Redesigning an antibody against a bacterial Hpt domain-containing protein

The target, an Hpt domain-containing protein: MDFSVPAQRLGLEIEEYIDLIELFLETSETDISGMEKAAVVSDYAALAERSHSLKGSSGNLGLNEIYEKAKQIEANARNNSLEGLDNLLLHIKQQVVAITDSVKAQA

The starting antibody Fv, numbered sequentially along each chain: VH: DVQLQESGPGLVKPSQSLSLTCSVTGYSGNIIVILNWIRQFPGNKLEWMGYIFSLGTISYNPSLKNRVSITRDTSKNQFFLKLNSVTAEDTARYYCTRRAQGEEYWGQGTLVTVSA VL: DIVMTQSQKFMSTSVGDRVSITCKASQNVGRFLAWYQQKPGQSPKLLIYSATSRRTGVPDRFTGSGSGTDFTLTINNMKSEDLADYFCQQINSDPFTFGAGTKLELK

Folding the sequences together gives this model.
Amino acid sequence: MDFSVPAQRLGLEIEEYIDLIELFLETSETDISGMEKAAVVSDYAALAERSHSLKGSSGNLGLNEIYEKAKQIEANARNNSLEGLDNLLLHIKQQVVAITDSVKAQA
Amino acid sequence: DVQLQESGPGLVKPSQSLSLTCSVTGYSGNIIVILNWIRQFPGNKLEWMGYIFSLGTISYNPSLKNRVSITRDTSKNQFFLKLNSVTAEDTARYYCTRRAQGEEYWGQGTLVTVSA
Amino acid sequence: DIVMTQSQKFMSTSVGDRVSITCKASQNVGRFLAWYQQKPGQSPKLLIYSATSRRTGVPDRFTGSGSGTDFTLTINNMKSEDLADYFCQQINSDPFTFGAGTKLELK
């Protein structure tokens, strides 16, 4: 993943952007785990809350693929639906791994 | 209906490893599923040992001090518990469970005795 | 670890009574609280999930209430088949933790 484009769009040096990405990676772990737990008990309100948090944090950092998947999870949760949740979460987890690997490669 | 069955040796010597298999049959249609190992000690205390989610997230009880591992074989609908360096304090009835969307299934449990 | 406290280890009751079993969490667990029933020689059985939702097939005389830290399982019109051990469990935070149980006995 090339961090220079989203860093430039936010008016940040690449090192500053990477610091925000590292914080995002920590908080995304909590949000993803919370979404999985909410799904297990069909707590659609909690699912919407956790996906909304991930949507906001990913959107603020220009992480569009994560943003769009979290947005879809939130919309489905508002309609009391788990439709496609396994595929949406799997994609998000794969993107988080890819971001983690990119941070390590730029260190 | 989903059914779970634990299997493995009922007697394990101290310092050895305990290995259990949970076989899952049946279909529920749930998309996010959590698979747990839970044990019940003499005196009825329940202790959660760890889980694996259907998407691969694993978590272990830190009270087990890194002695535990949980793995699965999705092609055989099985998941496994390994507990290393057992002592008499690990004597318990071991259950596997599957939980999703307001449903939860427990195996019958298997008694494991740790004794010289 | 979140400690789940069931302050009453034993409760004496009679057929037809209304029985309330309490469970307190040491930290806020939201609605991620389950109640289990266990009879001698059997595995625990889920009664209530998400603090208030009855599992399919559970009689409506079983009612779960509470959120956050204070939870109650109520049995209205207690029947002899309800004599059992009852456990609460939280799944809000890892490790998942159980209460020590409450045993219902006949007076």
């Amino acid at each position: 993943m090339d961090f220079s484009v989203p860093a430039q769009r936010l008016g940040l040096e690449i090192e500053e952007y990477i610091d925000l990405i590292e914080l995002f990676l920590e908080t995304s772990e909590t949000d993803i785990s919370g979404m999985e737990k909410a799904a297990v008990v069909s707590d659609y309100a909690a699912l919407a809350e956790r996906s909304h948090s991930l949507k906001g944090s990913s959107g603020n950092l220009g992480l569009n693929e994560i943003y769009e998947k979290a947005k879809q999870i939130e919309a489905n949760a508002r309609n009391n639906s788990l439709e496609g949740l396994d595929n949406l979460l799997l994609h998000i987890k794969q993107q988080v791994v890819a971001i983690t690997d990119s941070v390590k490669a730029q260190a | 209906d989903v059914q779970l069955q634990e299997s493995g040796p009922g007697l394990v010597k101290p310092s050895q490893s305990l290995s259990l298999t949970c076989s899952v049959t049946g279909y529920s249609g749930n998309i996010i599923v959590i698979l747990n190992w839970i044990r019940q000690f003499p005196g009825n205390k329940l202790e959660w040992m760890g889980y694996i989610f259907s998407l691969g997230t694993i978590s272990y009880n830190p009270s087990l001090k890194n002695r535990v591992s949980i793995t699965r074989d999705t092609s055989k609908n099985q998941f496994f518990l390994k507990l290393n360096s057992v002592t008499a304090e690990d004597t318990a009835r071991y259950y596997c469970t599957r939980r999703a969307q307001g449903e939860e299934y427990w195996g019958q449990g298997t008694l494991v005795t740790v004794s010289a | 670890d979140i400690v789940m406290t069931q302050s009453q280890k034993f409760m004496s009751t009679s057929v037809g009574d209304r029985v309330s079993i309490t469970c307190k969490a040491s930290q806020n667990v939201g609605r991620f609280l389950a109640w289990y029933q266990q009879k001698p020689g059997q595995s625990p059985k889920l009664l209530i999930y998400s603090a208030t939702s009855r599992r399919t097939g559970v009689p409506d005389r079983f009612t779960g209430s509470g959120s956050g830290t204070d939870f109650t399982l109520t049995i209205n019109n207690m029947k002899s088949e309800d004599l059992a051990d009852y456990f609460c469990q939280q799944i809000n935070s890892d490790p998942f933790t159980f209460g020590a149980g409450t045993k219902l006995e006949l007076k």

All structures and binding changes here came from computational prediction, not measurement.

Trial 1. Heavy-chain isoleucine 32 to asparagine and arginine 99 to glutamine accompanied light-chain arginine 31 to histidine. Ile32 had rested against target Ala39, Leu85 and Asp86, Arg99 against target Val40, and Arg31 had formed a salt bridge with target Asp43. Modeling suggested a large loss of affinity. No reliable complex emerged, perhaps because hydrophobic packing and a charge pair were sacrificed together.

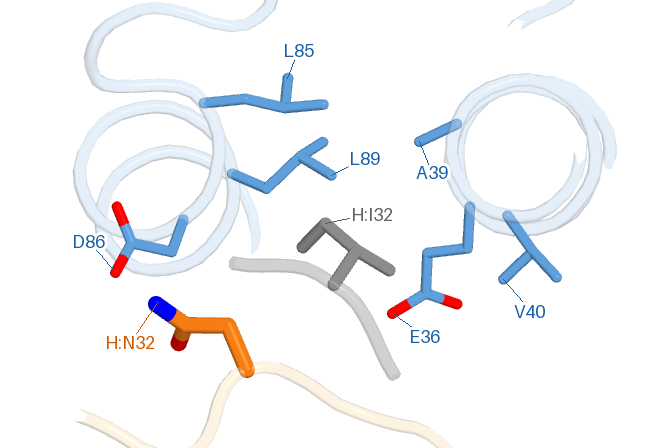
Heavy-chain isoleucine 32 (gray) to asparagine (orange), overlaid on the parent pose near target Ala39, Leu85 and Asp86 (blue). Throughout, dashed lines are the polar contacts of just the one model drawn; the discussion ignores those that don't recur across predictions.

Trial 2. Heavy-chain isoleucine 34 to valine shortened a side chain touching target Val40. The variant was predicted to be the stronger binder and became the parent sequence. Valine kept that contact, while light-chain Arg31 lost its salt bridge. The smaller residue may have fitted better, though the contacts alone did not explain the gain.

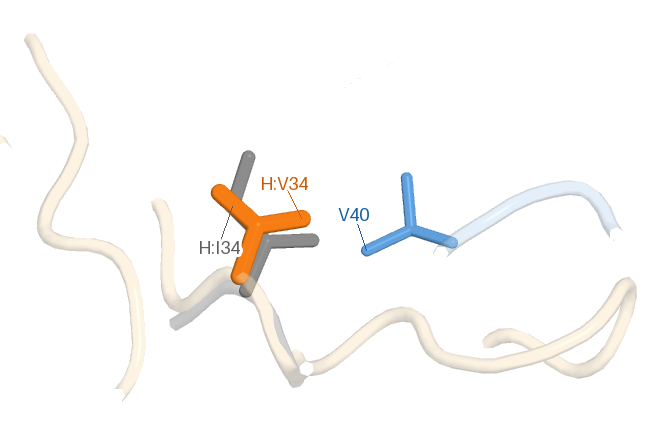
Heavy-chain isoleucine 34 to valine beside target Val40.

Trial 3. Heavy-chain arginine 99 to glutamine was paired with glutamine 101 to glutamate. Arg99 had grazed target Val40 and Val41, while Gln101 lay against target Leu82 and shared a backbone hydrogen bond with Val40. This antibody was expected to attach far less firmly. Its position was uncertain, leaving the cause unclear.

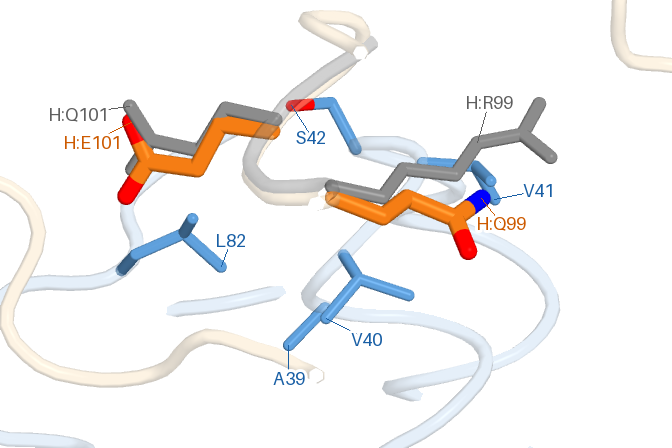
Heavy-chain arginine 99 to glutamine and glutamine 101 to glutamate, overlaid near target Val40, Val41 and Leu82.

Trial 4. Three heavy-chain substitutions came together: leucine 55 to lysine, threonine 57 to arginine and arginine 99 to methionine. Leu55 had contacted target Leu89, Leu90 and Lys93, Thr57 had hydrogen-bonded to target Glu36 and Lys93, and Arg99 had brushed target Val40 and Val41. The combination greatly weakened the modeled interaction. No dependable arrangement was found, and two new positive charges near Lys93 were plausible culprits.

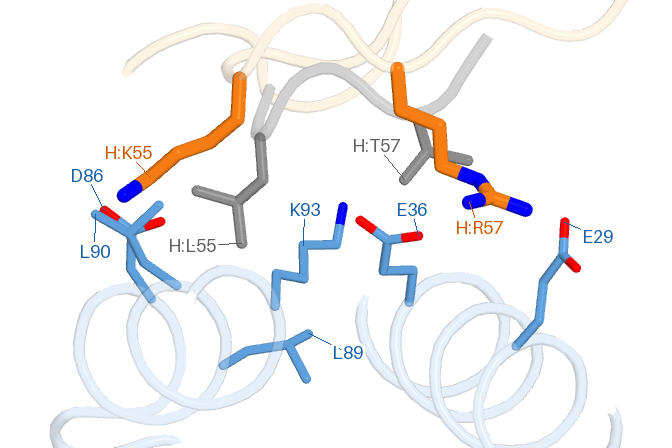
Heavy-chain leucine 55 to lysine and threonine 57 to arginine, overlaid near target Glu36, Leu89 and Lys93.

Trial 5. Heavy-chain glutamine 101 to glycine joined light-chain asparagine 92 to tyrosine. Gln101 had engaged target Val40 and Leu82, and Asn92 had made a backbone hydrogen bond with target Lys37. The complex was predicted to form much less readily, and its geometry was unresolved. Lost Leu82 packing, a looser loop or tyrosine's bulk could each have contributed.

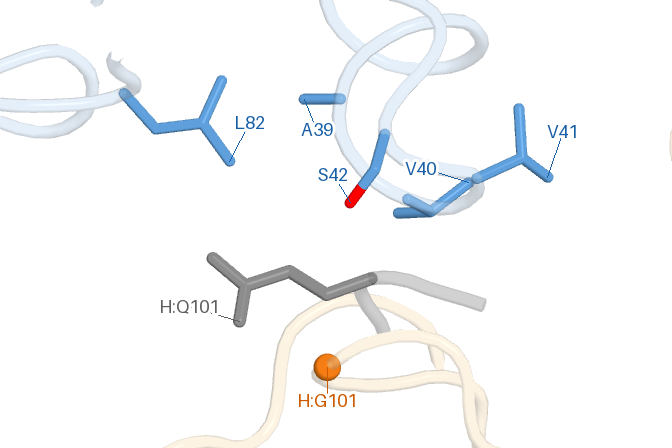
Heavy-chain glutamine 101 to glycine, overlaid near target Val40 and Leu82.

Trial 6. Heavy-chain phenylalanine 53 to tyrosine came with glutamine 101 to arginine. Phe53 had lain across target Glu36, Lys37 and Val40, and Gln101 against target Val40 and Leu82. Modeling indicated a steep drop in affinity, with no trustworthy placement. Both replacements were larger, so crowding was possible.

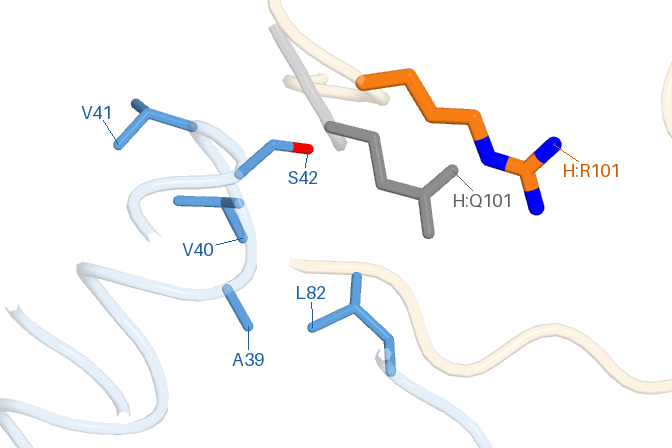
Heavy-chain glutamine 101 to arginine, overlaid near target Val40 and Leu82.

Trial 7. Heavy-chain arginine 99 to glutamine and glutamine 101 to glutamate returned, at their sites near target Val40 and Leu82, alongside light-chain phenylalanine 32 to tyrosine. Phe32 had leaned on target Val41. The variant was the stronger predicted binder, and all three substitutions entered the parent sequence. Gln99 skimmed Val40, Glu101 preserved glutamine's contacts, and Tyr32 kept Val41 while hydrogen-bonding to target Asp43. Only tyrosine separated this from trial 3, suggesting that its hydroxyl made the difference.

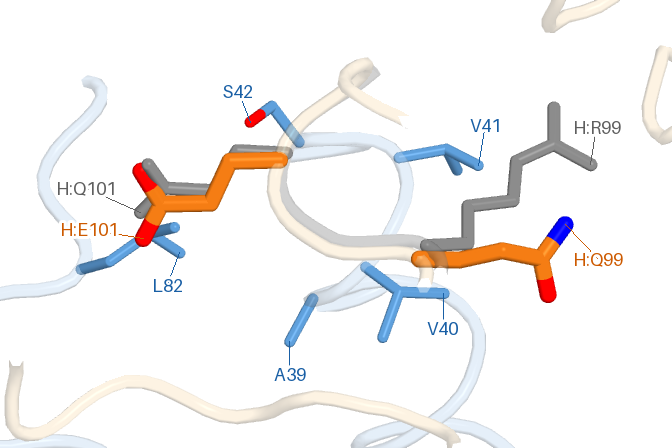
Heavy-chain arginine 99 to glutamine and glutamine 101 to glutamate beside target Val40, Val41 and Leu82.

Trial 8. Heavy-chain isoleucine 32 to valine was combined with phenylalanine 53 to tyrosine. Ile32 had touched target Glu36, Ala39, Leu85 and Asp86, and Phe53 target Glu36, Lys37 and Val40. Attachment was expected to be much less firm, and the model found no convincing fit. Valine may have left a gap, or tyrosine's hydroxyl may have lacked room.

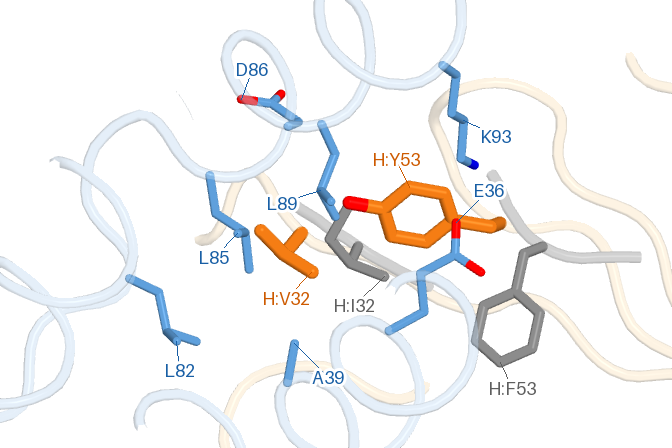
Heavy-chain isoleucine 32 to valine and phenylalanine 53 to tyrosine near target Glu36, Ala39 and Leu85.

Trial 9. Light-chain aspartate 94 to asparagine altered the residue salt-bridged to target Lys37. It sharply weakened the predicted interaction, leaving no well-defined complex. Asparagine is similar in size but neutral, so the negative charge was probably what mattered.

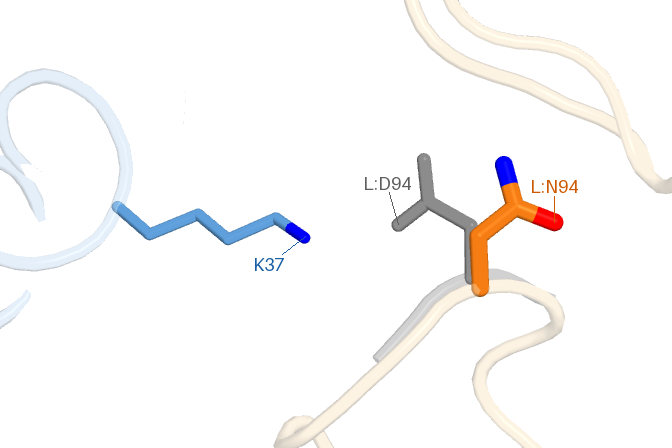
Light-chain aspartate 94 to asparagine, overlaid near target Lys37.

Trial 10. Light-chain serine 53 to asparagine accompanied isoleucine 91 to glutamine. Ser53 had no consistent target contact, and Ile91 only skirted target Lys37 and Val41. The complex was expected to form more readily, and both substitutions joined the parent sequence. Asn53 stayed clear and Gln91 grazed Lys37, but heavy-chain Ile31 now met target Leu82, Leu85 and Asp86, while heavy-chain Leu55 left target Leu90. The benefit may have come indirectly, through repositioning.

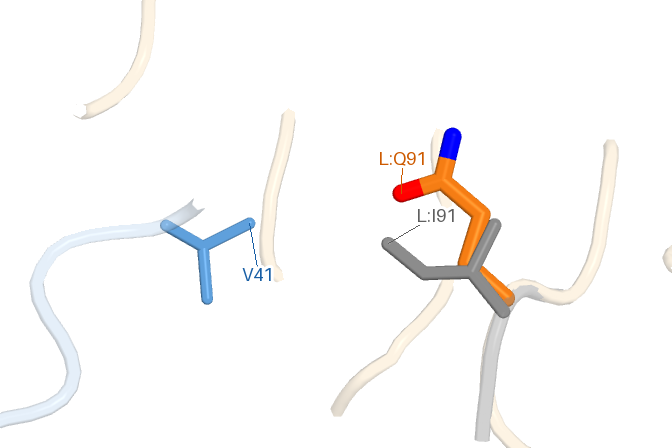
Light-chain isoleucine 91 to glutamine near target Val41.

Trial 11. Light-chain asparagine 92 to tyrosine and aspartate 94 to asparagine changed two partners of target Lys37, one bound by a backbone hydrogen bond and one by a salt bridge. Modeling suggested that much affinity was lost. The structure was unreliable, and trial 9 implied that removing the charge could have sufficed.

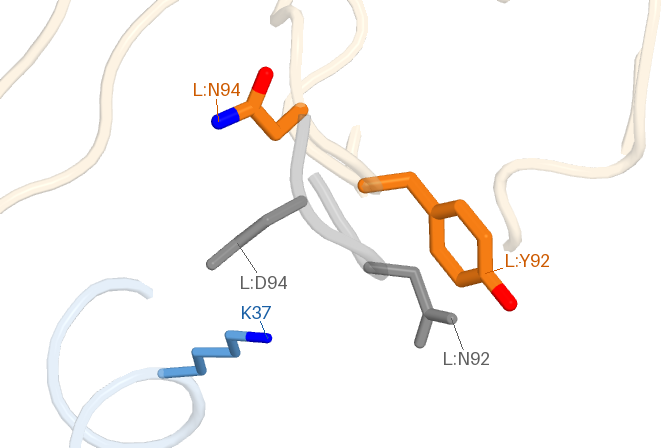
Light-chain asparagine 92 to tyrosine and aspartate 94 to asparagine near target Lys37.

Trial 12. Light-chain asparagine 92 to tyrosine was tried alone, at the backbone hydrogen bond to target Lys37. The variant was computed to be the weaker binder. Tyr92 merely brushed Lys37, and light-chain Tyr49 lost contact with target Val41. The bulky ring may have nudged the light chain away.

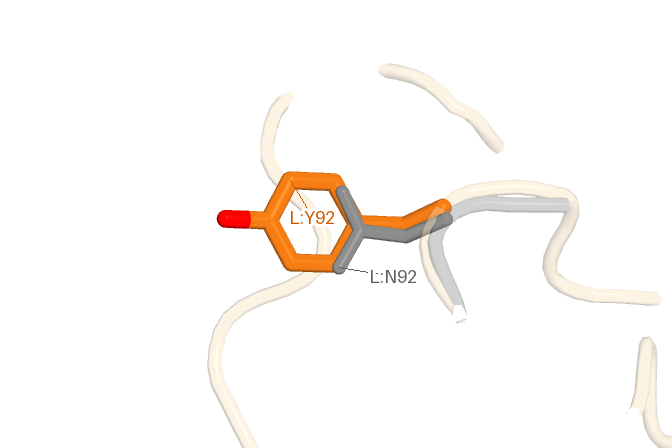
Light-chain asparagine 92 to tyrosine, with no target residue near enough to draw.

Trial 13. Heavy-chain phenylalanine 53 to leucine came with light-chain serine 50 to tyrosine and asparagine 92 to serine. Phe53 had covered target Glu36, Lys37 and Val40, Ser50 had skimmed target Val41, and Asn92 had its backbone bond to Lys37. This antibody was predicted to attach more firmly and became the parent sequence. Leu53 settled against target Ser33 and Glu36, Tyr50 contacted Val41 and hydrogen-bonded to target Asp43, and Ser92 disengaged. Heavy-chain Tyr51 gained a hydrogen bond to Lys37, and heavy-chain Ser54 and Leu55 gained backbone bonds to Glu36. These gains apparently outweighed reduced packing at heavy-chain Ile31 and Ile32, though no single substitution could be credited.

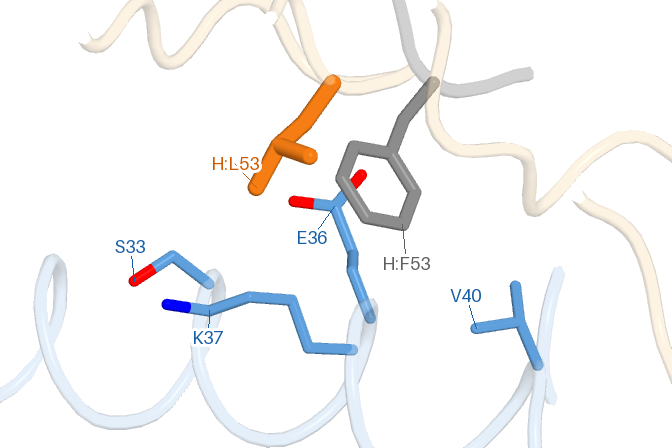
Heavy-chain phenylalanine 53 to leucine beside target Ser33, Glu36 and Lys37.

Trial 14. Heavy-chain isoleucine 32 to leucine was paired with glycine 102 to valine. Ile32 had pressed against target Glu36 and Asp86, and Gly102 had shared a backbone hydrogen bond with target Val40. The pair severely weakened the predicted interaction, and no credible binding mode remained. Valine may have distorted the loop, or leucine's different branching may have fitted poorly.

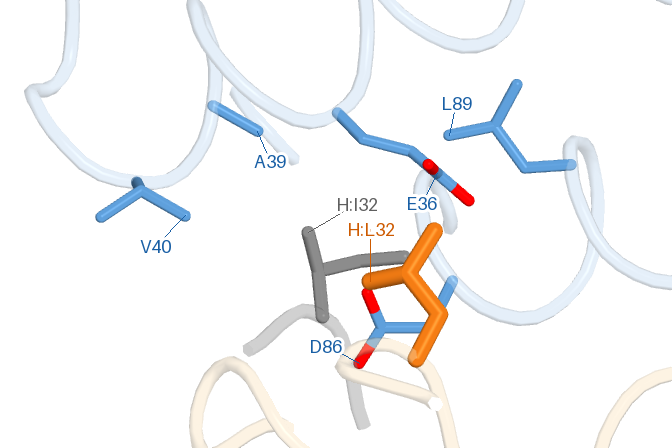
Heavy-chain isoleucine 32 to leucine near target Glu36 and Asp86.

Trial 15. Light-chain tyrosine 50 to lysine replaced a ring that lay against target Val41 and Asp43 and hydrogen-bonded to the latter. The complex was expected to form far less readily. Lys50 touched Asp43 and hydrogen-bonded to the backbone of target Ser42, but lost Val41. Heavy-chain Glu101 traded its Ser42 bond for a backbone bond with target Val40. Opposite charge evidently could not replace the ring and hydroxyl.

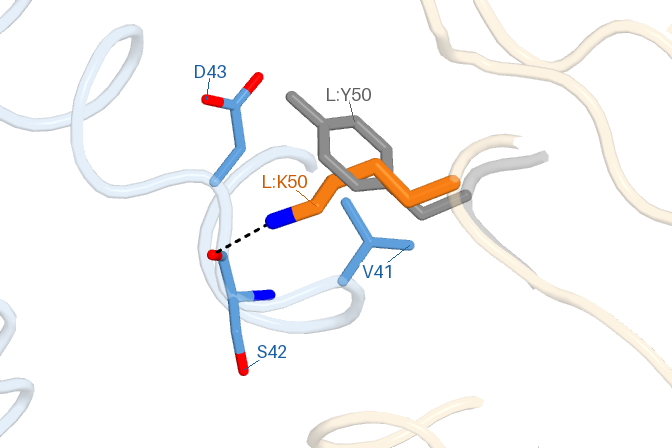
Light-chain tyrosine 50 to lysine beside target Val41, Ser42 and Asp43.

Trial 16. Heavy-chain glutamine 99 to arginine restored the original residue where glutamine had just grazed target Val40. Modeling pointed to a large affinity loss. Arg99 brushed Val40 and target Val41, and heavy-chain Ile32 regained target Ala39, neither of which explained the decline. Earlier parent sequences had accommodated arginine, so the preference probably depended on its surroundings.

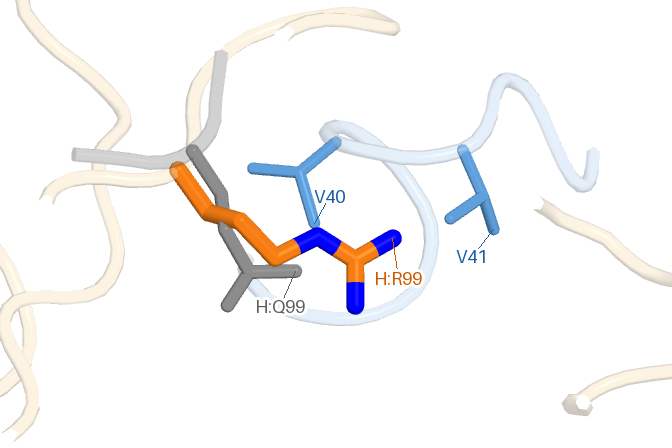
Heavy-chain glutamine 99 to arginine near target Val40 and Val41.

Trial 17. Heavy-chain isoleucine 31 to proline joined light-chain tyrosine 32 to phenylalanine and tyrosine 50 to proline. Ile31 had touched target Asp86, and both tyrosines had contacted target Val41 and hydrogen-bonded to target Asp43. The variant was a much weaker predicted binder, with no settled orientation. Both hydroxyls were gone, and the prolines may also have strained their loops.

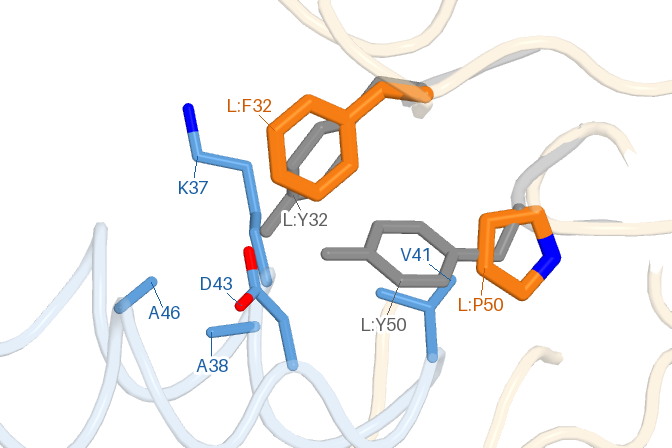
Light-chain tyrosine 32 to phenylalanine and tyrosine 50 to proline, overlaid near target Val41 and Asp43.

Trial 18. Light-chain tyrosine 50 to isoleucine put a purely hydrophobic side chain where tyrosine had engaged target Val41 and Asp43. The antibody was expected to attach far less firmly. Ile50 kept Val41 but lost Asp43, and heavy-chain Glu101 again switched from target Ser42 to Val40. Together with trial 15, this suggested that tyrosine's advantage lay in serving both Val41 and Asp43.

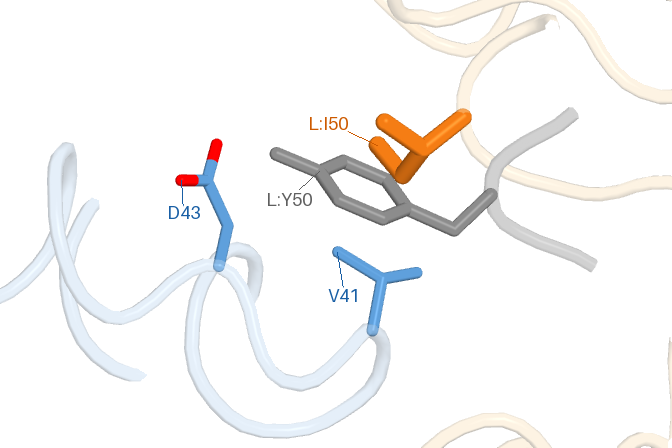
Light-chain tyrosine 50 to isoleucine beside target Val41 and Asp43.

The best design came from trial 13, with a confidently modeled interface and far better predicted binding than the starting antibody: VH: DVQLQESGPGLVKPSQSLSLTCSVTGYSGNIIVVLNWIRQFPGNKLEWMGYILSLGTISYNPSLKNRVSITRDTSKNQFFLKLNSVTAEDTARYYCTRQAEGEEYWGQGTLVTVSA VL: DIVMTQSQKFMSTSVGDRVSITCKASQNVGRYLAWYQQKPGQSPKLLIYYATNRRTGVPDRFTGSGSGTDFTLTINNMKSEDLADYFCQQQSSDPFTFGAGTKLELK

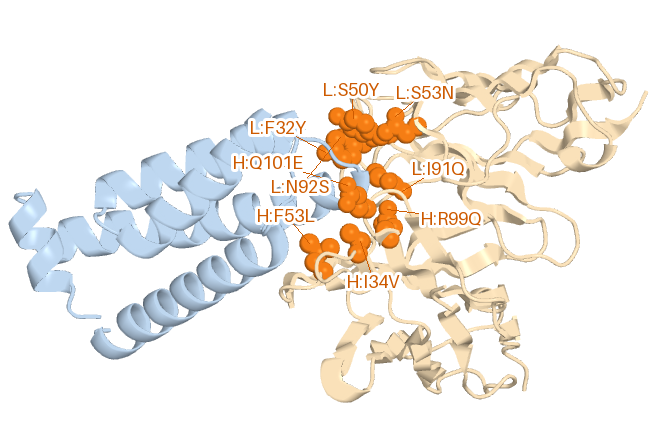
The final complex, with the target pale blue, the antibody pale orange and substituted side chains as orange spheres.

The predictions favored light-chain tyrosines at 32 and 50, packing against target Val41 and hydrogen-bonding to target Asp43, and a negative charge at light-chain 94 facing target Lys37. On the heavy chain, they favored valine at 34 against target Val40 and glutamine over arginine at 99 in the final setting. With less direct evidence, they supported hydrophobic heavy-chain residues at 31, 32, 53 and 55 along target Ser33, Glu36, Asp86 and Leu89, and hydrogen bonds from heavy-chain Tyr51, Glu101 and Gly102 to target Lys37, Ser42 and Val40, respectively. They disfavored neutralizing light-chain Asp94, putting lysine or isoleucine at light-chain 50 and placing tyrosine at light-chain 92. Replacing heavy-chain Ile32 or adding positive charge near target Lys93 also looked unfavorable, though these were tried only in combinations.